# Fitting a nanobody to a methyltransferase surface

This site poses a problem of mixed chemistry. Its helices and loops set greasy leucines and phenylalanines beside acidic and basic side chains, so a binder has to cover nonpolar surface without leaving charged groups stranded. The target is methylated-DNA--protein-cysteine methyltransferase from Bacteroidota, possibly one domain of it, and the binder is a 113-residue nanobody.

Target sequence: MVITHIETPLGKMRAAATDEGICLFDFEGRRMMDKIMNRLQAHAGEEIEEGEHFHFKTLEKQINEYFNGERKEFDLPLHLIGTAFQKKVWEGLLTIPYGETRSYKQQSIFLGDVKAIRAVAGANGENGIAIIVPCHRVIGENGNLTGYGGGLPKKKWLLEHEAKHSGKGQGLLFN

Starting nanobody: QVQLVESGGGLVQPGRSLRLSCAASGYTFGVHVMAWYRQAPGKQRELVASIFGSGSTNYADSVKGRFTISRDNGKNTVYLQMNSLKPEDTAVYYCNVAGTAYWGQGTQVTVSS

In silico complex, binder last:
């Protein structure tokens, strides 16, 4: 497992990869980064060091295209590291289309357990692959942004960026 | 670059079985939810079944107990086993990477005497 950093319009992001795929892509200084890194460290079983990887080249290209409004779907290998429940929730996030949103209740129903809303929200917050695994697309039932590991201004920016480039609705605002 | 190819459709009598396949290329699909949809003439496209990368499955009520979705990530392929086919199962069946614009071209299933 190797680590690098990628500059984006929303700031510096940390990325990690195994040969299987990208296992981390998240904002430097996000809330609870230490918990995410502890999970990766436990999986690796060895110290995670800076290095090069082919997956980082693909990631950097695709994320630049995303921020330019040119890419709506990501096409790179992902290595989801977490519990079986966490992986199911993150896989479910990948079903939310670009420029669309889903409530926490709707996500829980999609996952087959409407009573698991708090557990689903917890797993969303522990997503280590920001943007690509689109936890920013899950919002409150009334349209409130509620929470985001990188902070609500970044969540709002991502949602407005996607709405603008999807051709959906004029002047969509998220509060 | 991303290509989904469905196969296994055809004309069958009621009560018979068919197995559909969808092979993907140009896409690493091990963590993605794969789905089968169908569209009968003059009707909206409807979700038939979906399968998570982790193996969890979901089915439309109209096909529960008769259809089985499965996947082989090593072959980048998803399957739909359709048993006890009924005339109302007649439709074009589409494979989709859920949440994306990646769709197959469709395969026709016709259930008729």
């Amino acid at each position: 497992m190797v680590i690098t950093h990628i500059e984006t319009p929303l700031g510096k992001m940390r990325a990690a990869a195994t040969d299987e795929g990208i296992c981390l892509f998240d904002f430097e200084g996000r809330r609870m980064m230490d918990k995410i890194m502890n999970r990766l460290q436990a999986h690796a079983g060895e110290e995670i060091e800076e290095g090069e990887h082919f997956h980082f080249k693909t990631l950097e290209k695709q994320i630049n295209e995303y921020f330019n409004g040119e890419r709506k779907e990501f096409d790179l290998p992902l290595h989801l590291i977490g519990t079986a429940f966490q992986k199911k929730v993150w896989e479910g996030l990948l079903t939310i289309p670009y420029g669309e949103t889903r409530s926490y209740k709707q996500q829980s129903i999609f996952l087959g357990d409407v009573k698991a809303i708090r557990a689903v929200a917890g797993a969303n917050g522990e997503n280590g692959i920001a943007i690509i695994v689109p936890c920013h697309r899950v919002i409150g039932e009334n349209g409130n942004l509620t929470g985001y590991g990188g902070g609500l201004p970044k969540k709002k920016w991502l949602l407005e960026h996607e709405a603008k480039h999807s051709g959906k609705g004029q002047g969509l605002l998220f509060n | 670059q991303v290509q989904l190819v469905e196969s296994g459709g055809g004309l069958v009598q009621p009560g018979r079985s068919l197995r559909l396949s969808c092979a993907a290329s140009g896409y690493t699909f091990g963590v993605h939810v794969m789905a089968w949809y169908r569209q009968a003439p003059g009707k909206q496209r409807e979700l038939v079944a979906s399968i998570f990368g982790s193996g969890s499955t979901n089915y439309a009520d109209s096909v529960k107990g008769r259809f089985t979705i499965s996947r082989d990530n090593g072959k980048n392929t998803v399957y739909l086993q359709m048993n006890s086919l009924k005339p109302e199962d007649t439709a074009v069946y589409y494979c989709n990477v859920a949440g994306t614009a990646y769709w197959g071209q469709g395969t026709q299933v016709t259930v008729s005497s």

Every structure and binding effect here is a computer prediction, with no measurement behind it. Numbering is sequential along each chain, not by an antibody scheme, and residues belong to the nanobody unless marked as the target's. Each candidate is made from the current lead, initially the starting design, and compared with it.

## The helical face and its neighbouring loop

Problem: Val33 in CDR1 packs against target Glu91 and Thr95. What follows from changing Val33 to Thr?

Solution: Predicted affinity falls sharply, and no reliable pose emerges. Threonine is shaped much like valine, so its hydroxyl probably suits this spot less well than a methyl.

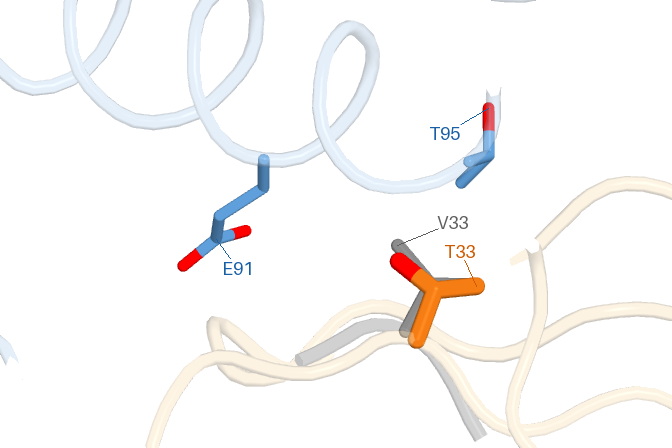
Val33 to Thr beside target Glu91 and Thr95, with the old side chain gray, the new one orange and target residues blue. These views use one predicted model apiece and draw its polar contacts as dashes; the description keeps to bonds found in a majority of the models.

Problem: Ala101 in CDR3 hydrogen-bonds through its backbone to target Glu73. How does Ala101 to Arg fare?

Solution: The edit is predicted to diminish binding. Arginine keeps the backbone bond and packs on target Tyr98, but lies near target Lys72, where like charges may repel. Other contacts shift too, with Tyr102 losing its packing on target Glu73.

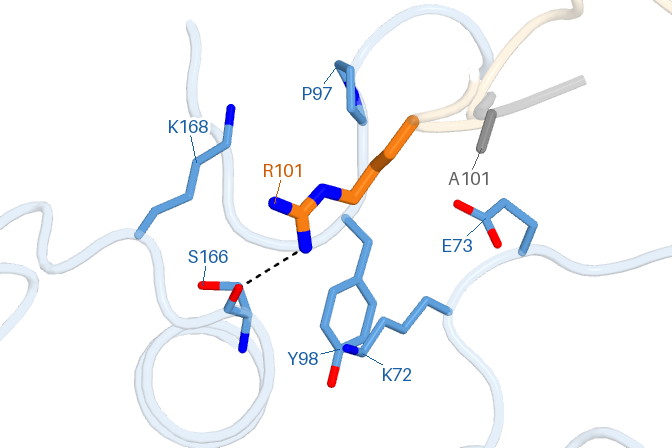
Ala101 to Arg, with target Lys72, Glu73 and Tyr98.

Problem: Val33 rests on target Glu91 and Thr95, and Ser56 in CDR2 on target Lys88. What happens with Val33 to Gln and Ser56 to Trp?

Solution: The modelled interaction gets much weaker, and the nanobody cannot be placed with confidence. Polarity at 33 may again be responsible, though the bulky tryptophan could contribute.

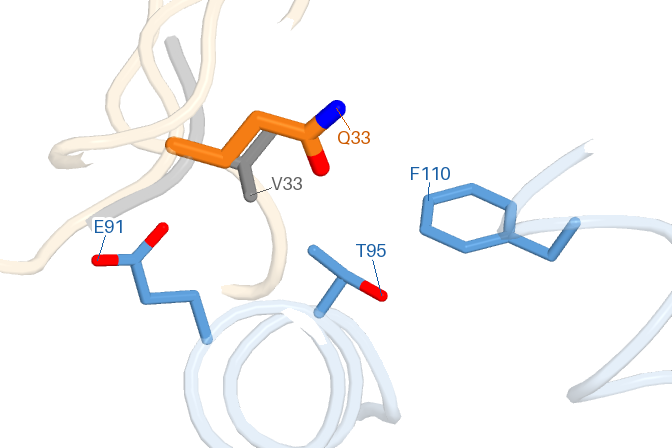
Val33 to Gln, with target Glu91, Thr95 and Phe110.

Problem: Tyr27 in CDR1 packs on target Asp75. What does Tyr27 to Lys do?

Solution: It is predicted to be neutral, and the current lead stays. Lysine still packs on target Asp75 and hydrogen-bonds to the backbone of target Phe74, apparently an even exchange for the ring.

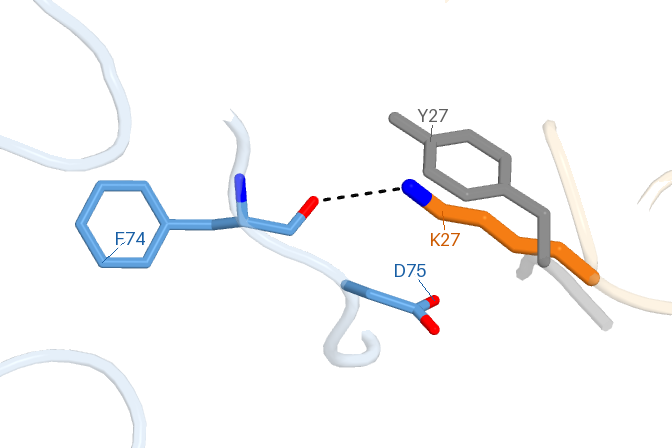
Tyr27 to Lys, with target Phe74 and Asp75.

Problem: Val31 in CDR1 touches target Leu78 and Leu80, while Ala98 in CDR3 touches target Thr95. What comes of Val31 to Phe with Ala98 to Leu?

Solution: The pair is predicted to be strongly deleterious, leaving no dependable pose. Crowding is plausible, but neither edit can be singled out.

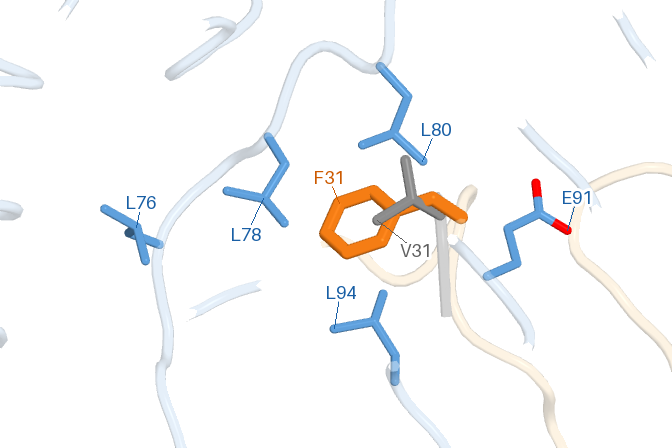
Val31 to Phe, with target Leu78, Leu80 and Leu94.

## CDR1 and CDR2 around target Glu91

Problem: His32 in CDR1 only grazes target Leu94, and the backbone of Gly53 in CDR2 hydrogen-bonds to target Glu91. What is the effect of His32 to Arg plus Gly53 to Ser?

Solution: Predicted affinity rises, and this candidate becomes the current lead. Arg32 packs on target Leu94 and hydrogen-bonds to the backbone of target Phe74. Ser53 adds a side-chain bond to target Glu91, while Ser54 gives up its bonds to that residue. Either edit, or both, could supply the gain.

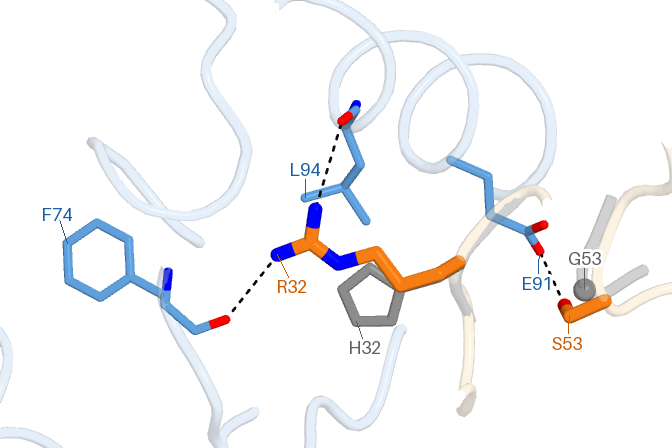
His32 to Arg and Gly53 to Ser, with target Phe74, Glu91 and Leu94.

Problem: Ser53 bonds to target Glu91 through backbone and side chain, and Asn58 in CDR2 brushes target Phe110. How do Ser53 to Phe and Asn58 to Ala perform?

Solution: Together they are predicted to diminish binding greatly, and no convincing pose remains. Trading a hydroxyl for a large ring beside a carboxylate is the likelier cause, though it is not tested alone.

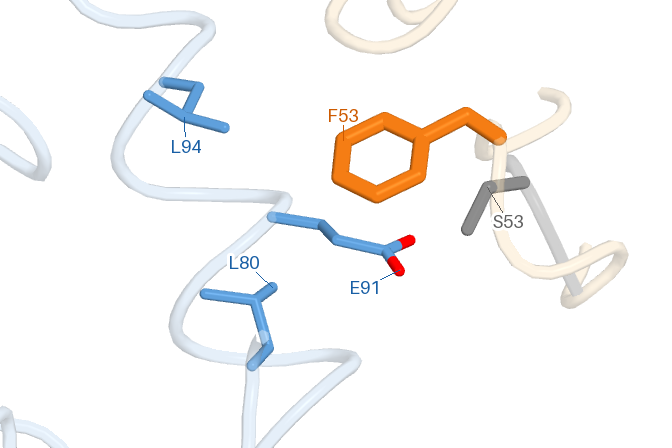
Ser53 to Phe, with target Leu80, Glu91 and Leu94.

Problem: Val33 sits against target Glu91 and Thr95, and Ser56 now lies just within reach of target Lys88. What about Val33 to Leu with Ser56 to Arg?

Solution: Predicted affinity falls steeply, and the pose becomes uncertain. Leucine may be too large for the space, or arginine may be repelled by target Lys88.

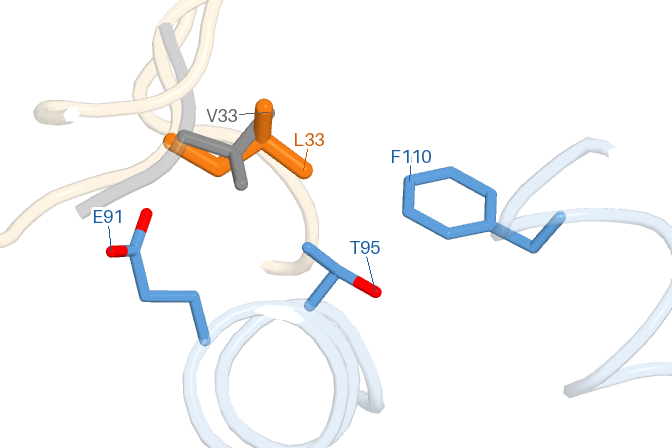
Val33 to Leu near target Glu91, Thr95 and Phe110, with the variant laid onto the earlier design's pose.

Problem: Arg32 bonds to the backbone of target Phe74 and packs on target Leu94. What results from Arg32 to Lys?

Solution: This single edit is predicted to be highly deleterious, with no trustworthy pose. Since the charge is unchanged, arginine's reach and its flat guanidinium group, with several hydrogen-bond donors, probably matter.

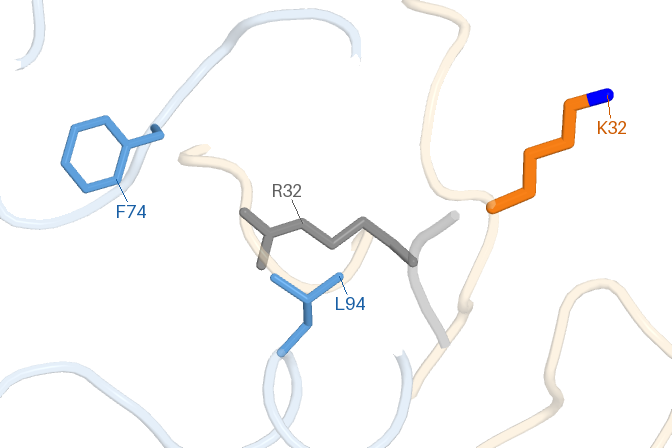
Arg32 to Lys, with target Phe74 and Leu94.

## CDR3 and its partners across the site

Problem: Thr57 in CDR2 has no steady target contact, and Ala98 packs on target Thr95. What do Thr57 to Ala and Ala98 to Lys do?

Solution: They are predicted to boost binding, and both enter the current lead. Ala57 stays out of contact, whereas Lys98 spans target Thr95 and Phe110. Added packing by lysine's long carbon chain may explain the gain, although an indirect effect of Ala57 remains possible.

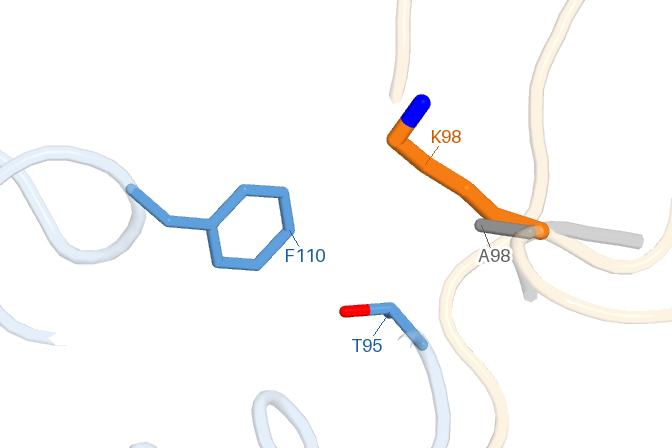
Ala98 to Lys, with target Thr95 and Phe110.

Problem: Tyr102 in CDR3 packs on target Glu73. How does Tyr102 to Arg compare?

Solution: The modelled interaction stays about as strong, so tyrosine is kept. Arginine only skims target Glu73, Phe74 and Asp75, and Tyr27 loses its packing on target Asp75. A positive charge near these acids seems to offer no net advantage.

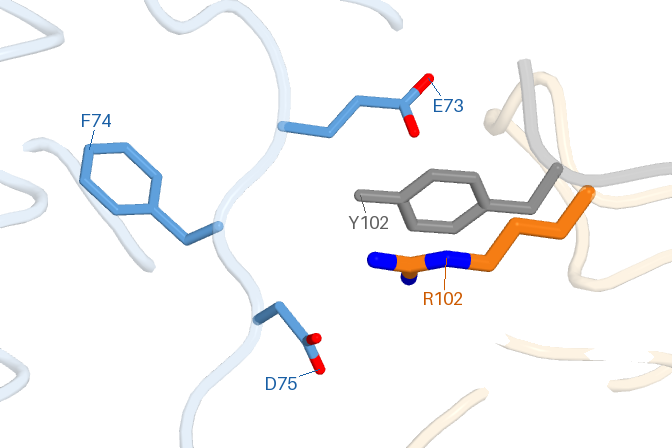
Tyr102 to Arg, with target Glu73, Phe74 and Asp75.

Problem: Arg32 links target Phe74 and Leu94, while Tyr102 lies on target Glu73. What follows from Arg32 to Asn and Tyr102 to Phe?

Solution: The modelled interaction gets far weaker. Phe102 keeps its packing, but Asn32 loses the backbone bond and hardly reaches target Leu94. Given the Lys32 result, losing arginine is the probable cause.

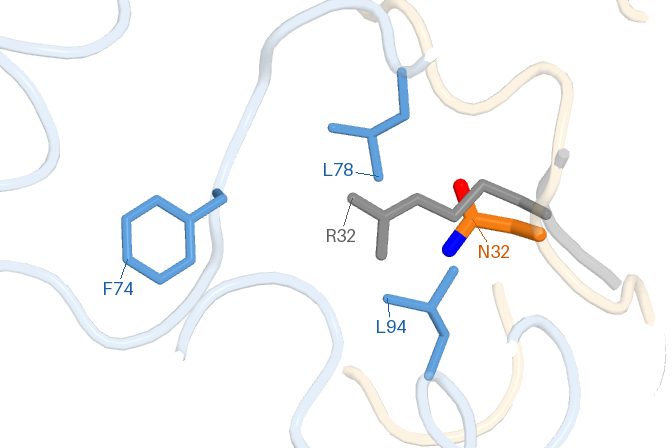
Arg32 to Asn, with target Phe74, Leu78 and Leu94.

Problem: Phe52 in CDR2 packs on target Lys88, Glu91, Phe110 and Leu111, and Tyr102 on target Glu73. What happens with Phe52 to Ser and Tyr102 to Arg?

Solution: Predicted affinity falls. Arg102 now forms salt bridges with target Glu73 and Asp75, though it also nears the like charge of target Arg71. Ser52 retains only a faint contact with target Glu91. Because Arg102 alone is predicted to be neutral, the missing Phe52 ring probably accounts for the loss.

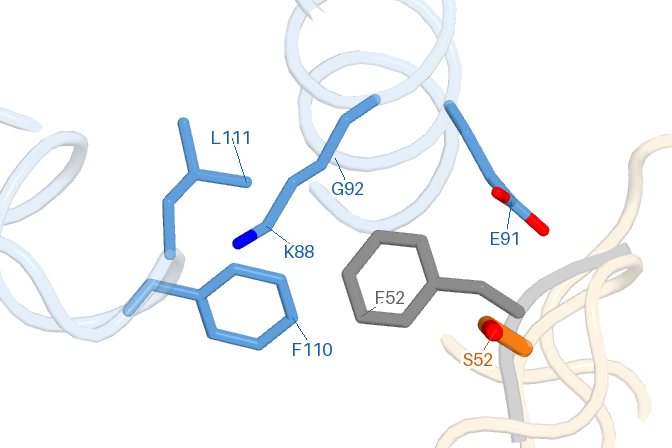
Phe52 to Ser, with target Lys88, Glu91, Phe110 and Leu111.

## From target Asp75 to Phe110

Problem: Tyr27 contacts target Asp75, and Val33 contacts target Glu91 and Thr95. How do Tyr27 to Trp and Val33 to Pro fare?

Solution: The combination is predicted to be deleterious. Pro33 preserves valine's contacts, but Trp27 scarcely meets target Asp75, and Arg32 shifts from target Leu94 toward target Leu76 and Leu78. Either edit might be reshaping CDR1.

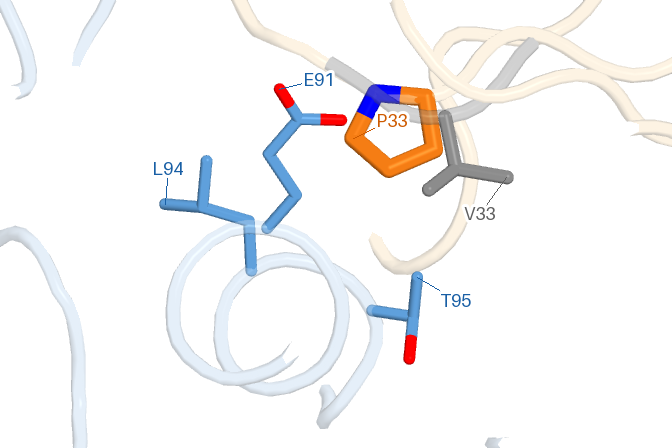
Val33 to Pro, with target Glu91, Leu94 and Thr95.

Problem: Phe52 covers the patch around target Phe110, and Gly99 in CDR3 lightly touches target Glu73 and the stretch from target Leu94 to Pro97. What comes of Phe52 to Leu with Gly99 to Met?

Solution: The edits are predicted to diminish binding severely. The nanobody adopts a different pose, with Leu52 on target Gly92, Thr95 and Phe110, and Met99 on target Phe74, Leu78 and Leu94. The original pose may lack room for a side chain at 99, though Leu52 could share the blame.

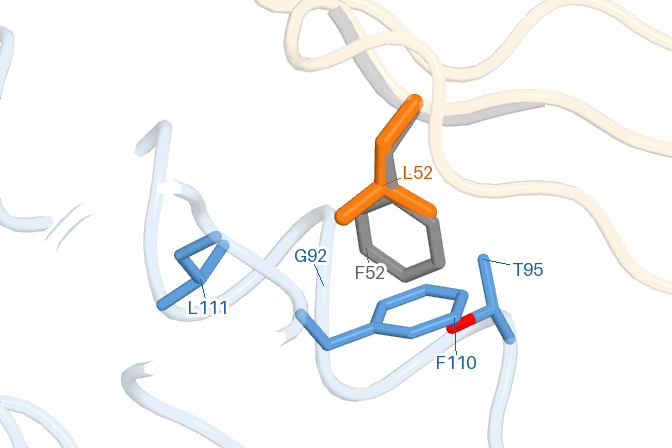
Phe52 to Leu near target Gly92, Thr95, Phe110 and Leu111, with the old binder laid onto the new pose.

Problem: Lys98 packs on target Thr95 and Phe110. What does Lys98 to Tyr do?

Solution: Predicted affinity holds roughly level, and lysine stays. Tyrosine touches the same residues, suggesting that reach and packing matter more here than charge.

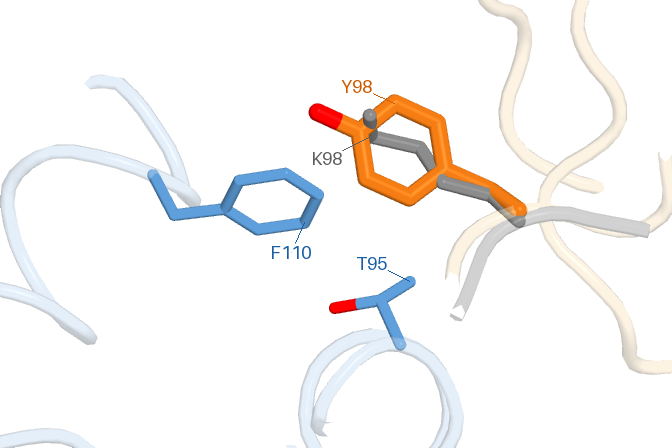
Lys98 to Tyr, with target Thr95 and Phe110.

Problem: Tyr27 packs on target Asp75, and Gly99 lies close to target Glu73 and Leu94. What is the effect of Tyr27 to Lys with Gly99 to Tyr?

Solution: Predicted affinity falls a long way. The pose changes, Lys27 has no steady contact, and Tyr99 settles on target Phe74, Leu78 and Leu94, as Met99 does. Since Lys27 is predicted to be neutral in the starting design, bulk at 99 is the likelier cause.

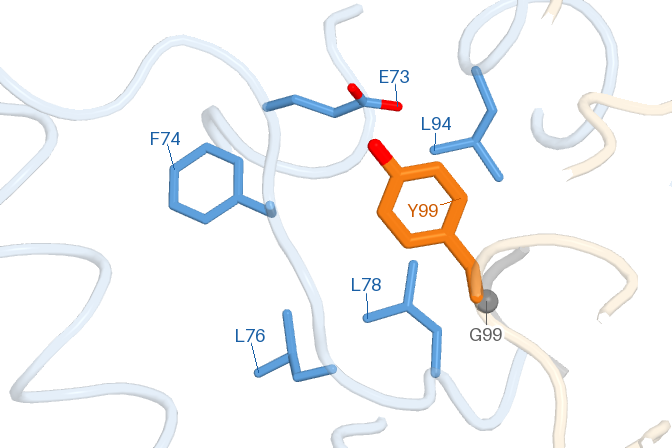
Gly99 to Tyr near target Phe74, Leu78 and Leu94, with the old binder laid onto the new pose.

Problem: Tyr27 lies against target Asp75. How does Tyr27 to Asn perform?

Solution: The edit is predicted to be beneficial and joins the current lead. Asn27 hydrogen-bonds to target Asp75 through both backbone and side chain, and packs on target Asp75, Leu76 and Pro77. Gln1, Val2 and Thr28 also gain contacts with that aspartate, so the compact amide probably lets this edge sit closer.

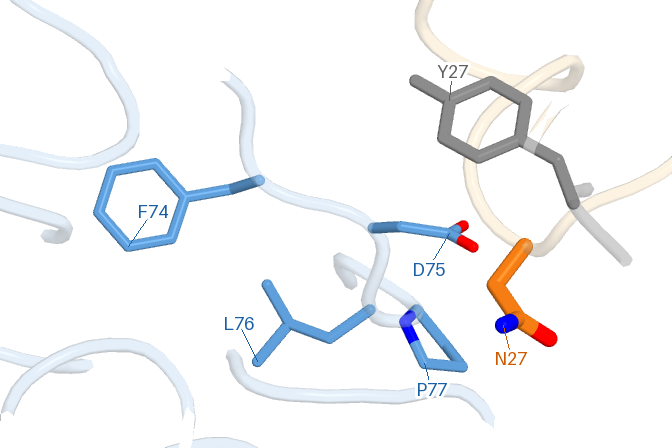
Tyr27 to Asn, with target Asp75, Leu76 and Pro77.

## What this target wants from a binder

The best design overall carries Tyr27 to Asn, His32 to Arg, Gly53 to Ser, Thr57 to Ala and Ala98 to Lys. Its interface is confidently modelled, and it is predicted to bind far better than the starting nanobody.

Final nanobody: QVQLVESGGGLVQPGRSLRLSCAASGNTFGVRVMAWYRQAPGKQRELVASIFSSGSANYADSVKGRFTISRDNGKNTVYLQMNSLKPEDTAVYYCNVKGTAYWGQGTQVTVSS

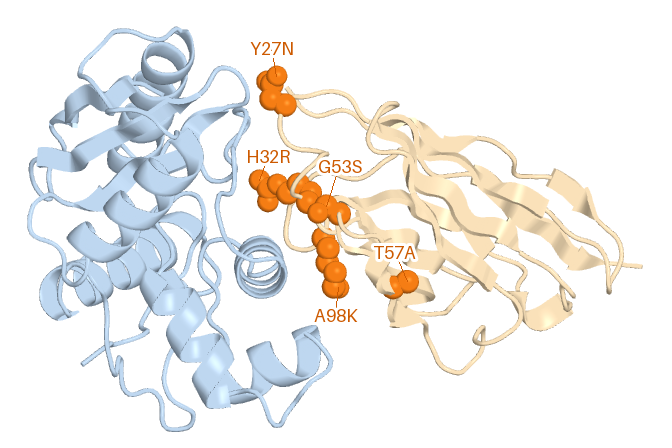
The final complex, with the target pale blue, the binder pale orange and side chains that differ from the start as orange spheres.

On the helical face, the predictions favor a small nonpolar valine at 33 against target Glu91 and Thr95, and an aromatic ring at 52 over target Phe110 and Leu111. They also support a small hydrogen-bond donor at 53 for target Glu91 and a long side chain at 98, lysine or tyrosine, reaching target Thr95 and Phe110.

Along the loop, they favor asparagine at 27 for target Asp75 and arginine specifically at 32, bonding to the backbones of target Phe74 and Leu94. Position 102 is more forgiving, accepting tyrosine or arginine.

The predictions argue against polar replacements at 33, any shortening of Arg32, and arginine at 101 near target Lys72. Bulk at 99 also looks unfavorable, as does bulk at 31 or 53, although that evidence comes only from paired edits.